# Tuning a nanobody against a bacterial NAD-binding protein

The starting design was a nanobody that sat against a bacterial NAD-binding protein using all three CDR loops and part of its framework. All structures and binding changes here were computed, and none was checked by experiment.

Target sequence: MLDAITAHSVHVGGPSAGHTAKLINNLLCATHLQITGEALRVAQAAGLDPERVVDAVNAASGRSAVTEINLARWVLPGTFDSGFTLGLMARDVALAAQTATALGVDAPLVDDVNRTWQQTRDRLGAEADFNRMAQP

Starting nanobody: QVQLQESGGGLVQAGGSLRLSCVASGRIDDDYTNVWFRQAPGKERKFVAAIYDGETVYAESVKGRFTISRDNAKNTVHLQMNSLKPEDTAVYYCHSDKLMTRPEYWGKGTQVTVSS

Folding the sequences together gives this model.
Amino acid sequence: MLDAITAHSVHVGGPSAGHTAKLINNLLCATHLQITGEALRVAQAAGLDPERVVDAVNAASGRSAVTEINLARWVLPGTFDSGFTLGLMARDVALAAQTATALGVDAPLVDDVNRTWQQTRDRLGAEADFNRMAQP
Amino acid sequence: QVQLQESGGGLVQAGGSLRLSCVASGRIDDDYTNVWFRQAPGKERKFVAAIYDGETVYAESVKGRFTISRDNAKNTVHLQMNSLKPEDTAVYYCHSDKLMTRPEYWGKGTQVTVSS
Repeated sequence: MLDAITAHSVHVGGPSAGHTAKLINNLLCATHLQITGEALRVAQAAGLDPERVVDAVNAASGRSAVTEINLARWVLPGTFDSGFTLGLMARDVALAAQTATALGVDAPLVDDVNRTWQQTRDRLGAEADFNRMAQP
Repeated sequence: QVQLQESGGGLVQAGGSLRLSCVASGRIDDDYTNVWFRQAPGKERKFVAAIYDGETVYAESVKGRFTISRDNAKNTVHLQMNSLKPEDTAVYYCHSDKLMTRPEYWGKGTQVTVSS
């Protein structure tokens, strides 16, 4: 599937299947960062210990690569030094939203995520670490 | 397993140029994010520039002076540093990561010293 779509895209100049799969992965990651940051802020407002909440989430269906890796590595320690930036992720989220429109897919959550990522990139700067989206 | 090897550091007068190179022992392609960080003595490591899927991002302090590029055929990432200033003095580290997955790869660093 991906190899055939990739070959077709090169001939007609559209995005390759491999490029599209990468955009979808990054859209999911960006969405997970955003909703995880919101969820941690809710937990903190409720008086919960964020490390205990993350442990519980990782033992349950709410887990993701963000809750398992990004929170422990860059968000909770406050290091924010992954090297991938708000600018790079905001670009991919915008491309994913544009791709959904071009394909005729109604994706209102994608539109909301795109808006938030553009605004956060503008507020914090394109060179800021993309994990700041999950900052509680 | 990928190893990163930096080169091109050294001593240069303010206003001068240096070109850093980072050679990977394994394949790095458009899915990899390649990053230059720098660390001045006693300071935290700071982001300098990144390249990912043809898109580049620069720290505000280096915009217009530094250019990151990637040669996929040679598994090499470059940092062209022009109009160097004493505050650019640091150890420069090459970093490579594929879509935020492990393992990530770090070079050992190359010293850049800019004299007044």

Numbering is sequential along each chain, not by an antibody scheme. At the center, the nanobody's Thr33, Val35, Phe37, Tyr52 and Met100 gathered around target Gly83 and Phe84. Nearby, its Asp31, Asp53 and Glu104 formed salt bridges with the target's basic Lys22, Arg91 and Arg73.

## CDR1 and the target's Phe84 loop

The first mutant was D31S+T33S+N34S+R102Y. Asp31 had paired with target Lys22, Thr33 had rested on Phe84, and Arg102 had lain against the like-charged Arg73, while Asn34 had no consistent partner. Predicted affinity decreased sharply, and no reliable binding pose emerged. Losing a salt bridge and threonine's methyl group may have outweighed any relief of repulsion.

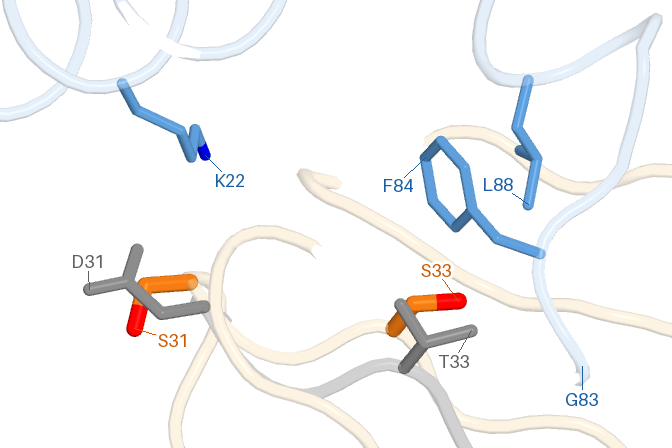
T33S and D31S, with old side chains in gray, new ones in orange, and target Lys22, Gly83, Phe84 and Leu88 in blue. In every panel, a dashed line is a polar contact in that particular model; the text goes by what most predictions agree on, which may be fewer bonds.

T33P altered only the threonine lying on target Phe84. This mutant was predicted to bind more weakly. Proline still touched Phe84, so the contacts did not explain the loss.

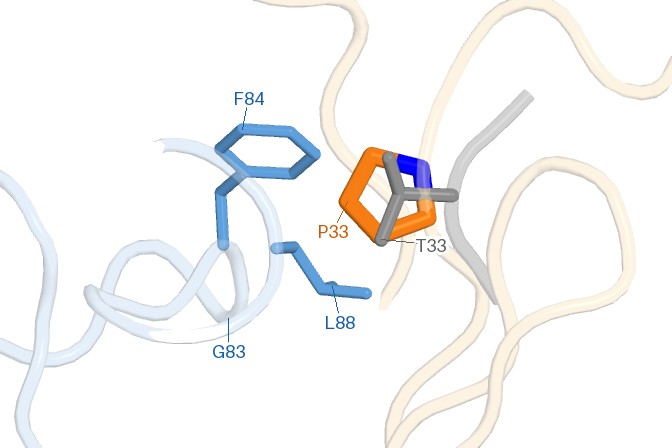
T33P beside target Gly83, Phe84 and Leu88.

## CDR2 and CDR3 along the target's helices

L99M replaced a CDR3 leucine that only grazed target Lys22 and Asn26. The replacement was predicted to be beneficial and was carried forward. Met99 settled against target Asn25, perhaps because its flexible, unbranched chain could reach where leucine could not.

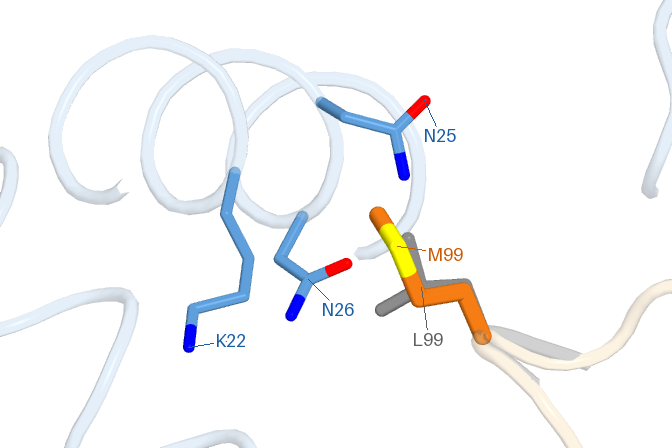
L99M near target Lys22, Asn25 and Asn26.

On that background, E55I changed a CDR2 glutamate that leaned on target Leu88. The mutant was predicted to bind far more weakly and could not be placed with confidence. A hydrophobic neighbor was apparently not enough to favor isoleucine, possibly because the acid also complemented nearby target Arg91.

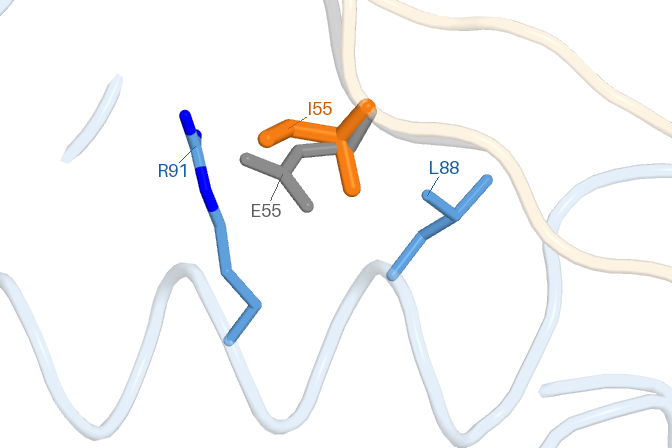
E55I overlaid on the earlier pose, with target Leu88 and Arg91.

Next came Y52W+D53N+R102K+E104A. Tyr52 had contacted target Lys22, Phe84 and Leu88 and hydrogen-bonded to Asn26 and Asp92. Asp53 had bridged to target Lys22 and Arg91, and Glu104 to Arg73, while Arg102 now had no lasting contact. The combination was expected to reduce affinity greatly, and its pose was uncertain. Removing two paired acids and the tyrosine hydroxyl probably cost too much polar complementarity.

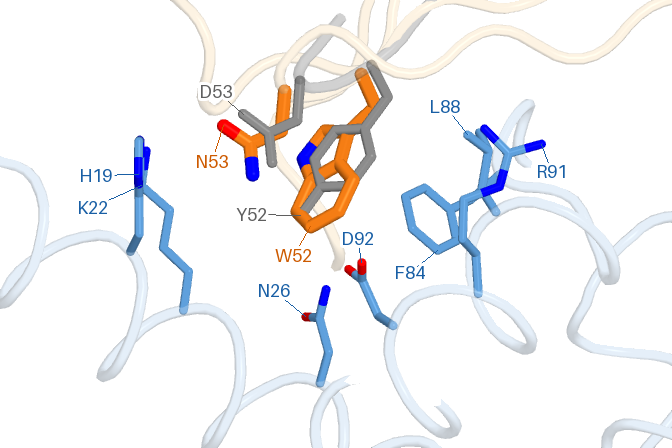
Y52W and D53N among target Lys22, Asn26, Phe84, Arg91 and Asp92.

T33H+Y52F+D53W+R102L changed the same Tyr52, Asp53 and Arg102, along with the threonine on target Phe84. Predicted affinity again decreased steeply, with no dependable pose. Phenylalanine cannot make tyrosine's hydrogen bonds and tryptophan cannot make a salt bridge, though crowding by His33 could also have contributed.

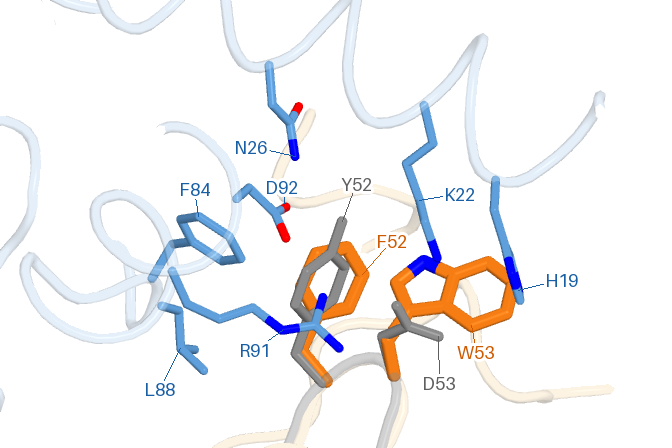
Y52F and D53W overlaid on the earlier pose, near target Lys22, Asn26, Arg91 and Asp92.

In D30R+V57N+M99D+M100H, the outgoing Asp30 had merely brushed target Lys22. Val57 had nestled among target Thr85, Leu88, Ala126 and Glu127, Met99 against Asn25, and Met100 against Phe84 and Phe130. The set was predicted to be strongly deleterious. Arg30, Asn57 and His100 gained hydrogen bonds to target His19, Thr85 and Asn26, respectively, but packing at positions 57 and 99 disappeared, as did Asp31's salt bridge. The new bonds probably could not repay those losses, since polar groups must shed water to form them.

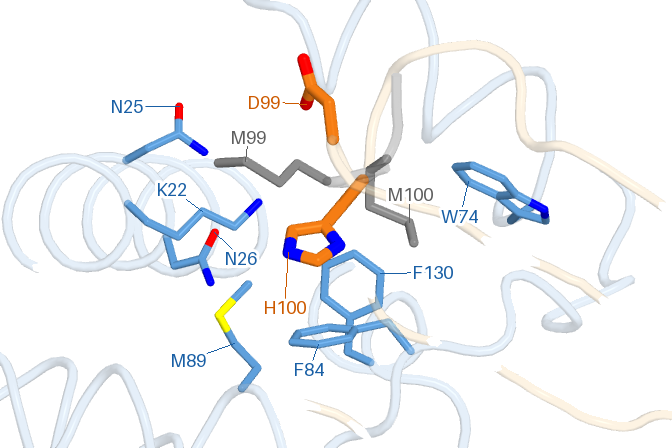
M100H and M99D with target Lys22, Asn25, Asn26, Phe84 and Phe130.

## Around target Phe84 and Lys22

T33P, at the Phe84 contact, was then tried with Met99 present. It was expected to reduce affinity relative to the best design so far. Proline kept the contact, but Val57 lost touch with target Thr85 and Asp53 approached the like-charged target Asp92, suggesting an unfavorable adjustment in CDR2.

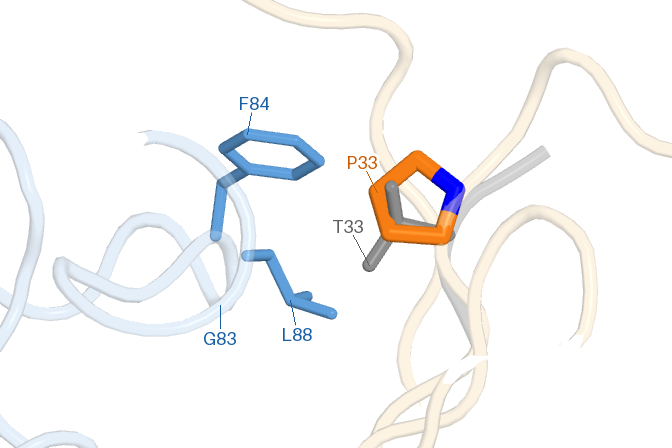
T33P next to target Gly83, Phe84 and Leu88.

D53P replaced the aspartate that paired with target Lys22 and Arg91. The mutant was predicted to bind much more weakly and had no trustworthy pose. Lost charge would fit all three replacements at this position, although proline may also have distorted the loop.

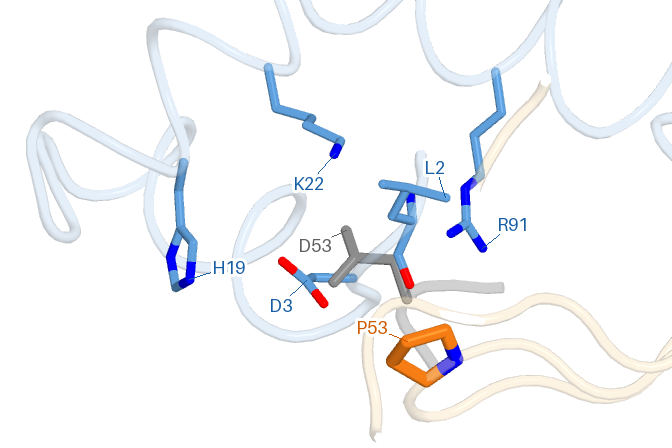
D53P near target His19, Lys22 and Arg91.

D31S+T33I+R102L altered the partners of target Lys22 and Phe84, plus the unengaged Arg102. A large decrease in predicted affinity followed, leaving no reliable structure to inspect. The missing salt bridge and extra bulk at position 33 were both plausible causes.

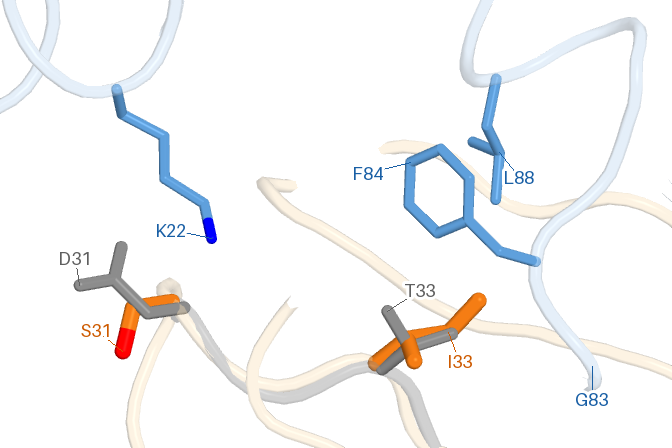
T33I and D31S with target Lys22, Gly83, Phe84 and Leu88.

## CDR3 near target Arg73 and Trp74

D97R+K98R+M100L replaced two residues without stable contacts and the methionine on target Phe84 and Phe130. This mutant was predicted to bind more tightly and became the best design so far. Arg97 lay against target Trp74, Arg98 skimmed Leu2 and Leu100 retained Phe130, although Tyr52 lost its hydrogen bond to target Asp92. Arginine often sits well on aromatic rings, which may explain the gain, but no replacement was tested alone.

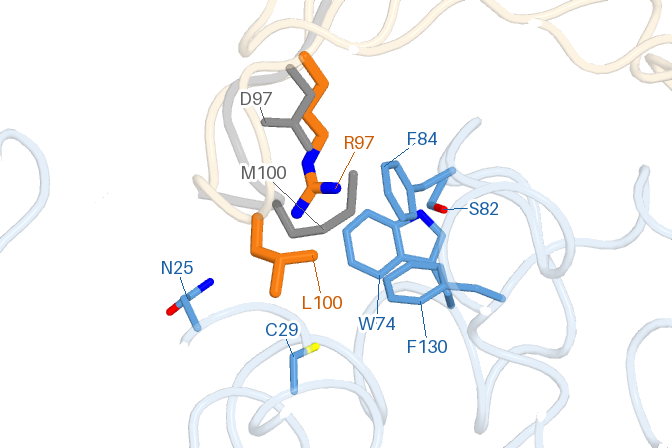
M100L and D97R with target Trp74, Ser82, Phe84 and Phe130.

D31S+R98K+R102Y followed. Asp31 had paired with target Lys22, Arg98 had grazed Leu2, and Arg102 had come to rest on Ile69. The combination was predicted to be deleterious. Tyr102 contacted target Ile69 and Arg73, and Arg97 gained a hydrogen bond to the target's Ser82 backbone, but Ser31 and Lys98 held nothing steadily. The lost salt bridge may have outweighed the additions.

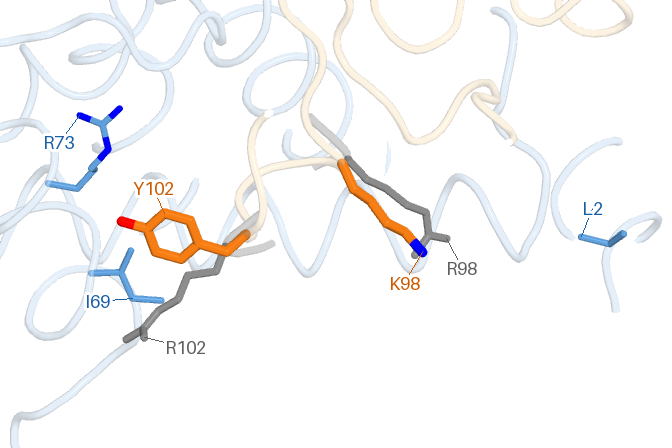
R102Y and R98K with target Leu2, Ile69 and Arg73.

## The central patch and its charged rim

In D29S+T33P+Y58F+E104D, Thr33 had touched target Phe84 and Glu104 had paired with Arg73. Tyr58 had scarcely reached target Glu127, and Asp29 had no regular partner. Predicted affinity increased, and all four replacements were kept. The pose shifted, with Pro33 spanning target Gly83, Phe84 and Leu88 and Asp104 retaining Arg73. Tyr32 hydrogen-bonded to the target's Ser82 backbone and Asp30 made a backbone hydrogen bond with target Lys22, while Asp31's salt bridge and Arg102's packing disappeared. Since proline alone had twice been unfavorable, its fit probably depended on the accompanying replacements or the altered CDR3.

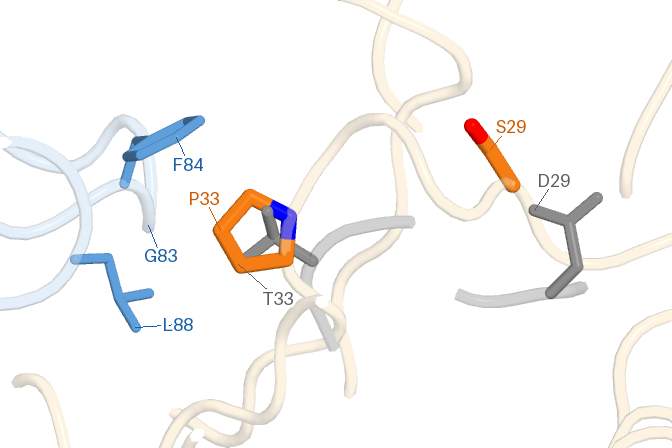
T33P and D29S with target Gly83, Phe84 and Leu88.

Y52E+F58K+D104Y changed the central tyrosine, once again bonded to both target Asn26 and Asp92, plus the residue skimming Glu127 and the acid paired with Arg73. It was expected to reduce affinity substantially. Glu52 formed a salt bridge with target Lys22, but the pose moved, Tyr104 found no steady partner, and Tyr32 lost target Ser82 and Phe84. One new charge pair apparently could not replace that network.

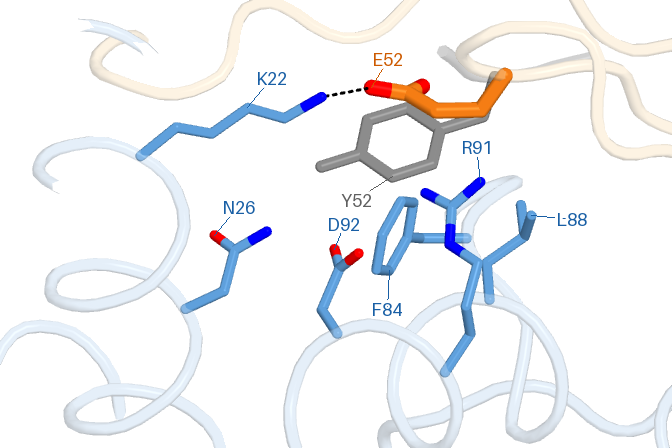
Y52E among target Lys22, Asn26, Phe84, Leu88, Arg91 and Asp92.

P33T+E55A+R97S replaced the proline on the central patch, a glutamate now paired with target Arg91, and the arginine on Trp74. The mutant was predicted to bind far more weakly. Thr33 reached only target Phe84, Ala55 touched Arg91 without a salt bridge, and Ser97 left Trp74. The hydrogen bonds from Asp30 and Tyr32 also vanished, so several losses probably added up.

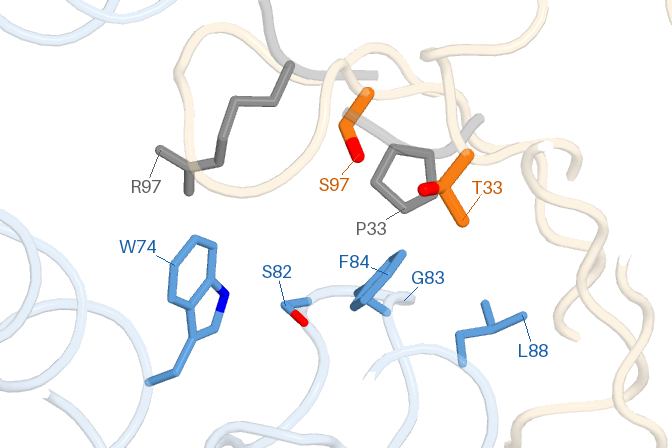
P33T and R97S with target Trp74, Ser82, Gly83, Phe84 and Leu88.

## What this surface wants from a binder

The best design overall was D29S+T33P+Y58F+D97R+K98R+L99M+M100L+E104D. It had a confidently modelled interface and was predicted to bind far more tightly than the start.

Final nanobody: QVQLQESGGGLVQAGGSLRLSCVASGRISDDYPNVWFRQAPGKERKFVAAIYDGETVFAESVKGRFTISRDNAKNTVHLQMNSLKPEDTAVYYCHSRRMLTRPDYWGKGTQVTVSS

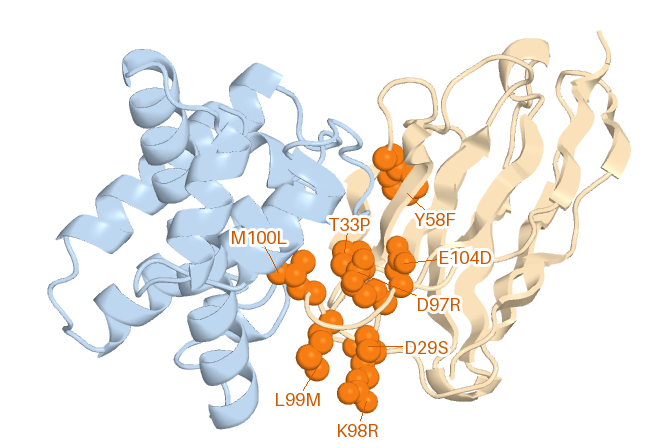
The final complex, with the target in pale blue, the nanobody in pale orange, and side chains that differ from the start as orange spheres.

The predictions favored close packing around target Gly83, Phe84 and Leu88, supplied by the nanobody's Tyr32, Pro33, Val35, Phe37, Tyr52 and Val57, with proline favored only in combination. Tyrosine suited position 52, probably because it offered both a ring and a hydroxyl. At the rim, they favored acids at binder positions 53 and 55 facing target Arg91 and at 104 facing Arg73, with Arg97 and Leu100 against target Trp74.

They disfavored mutants that removed those acids, replaced Tyr52, put bulky residues at position 33, or traded hydrophobic packing at 57, 99 and 100 for polar groups. Most of these preferences came from combined replacements, so they apply more firmly to the pattern than to any single residue.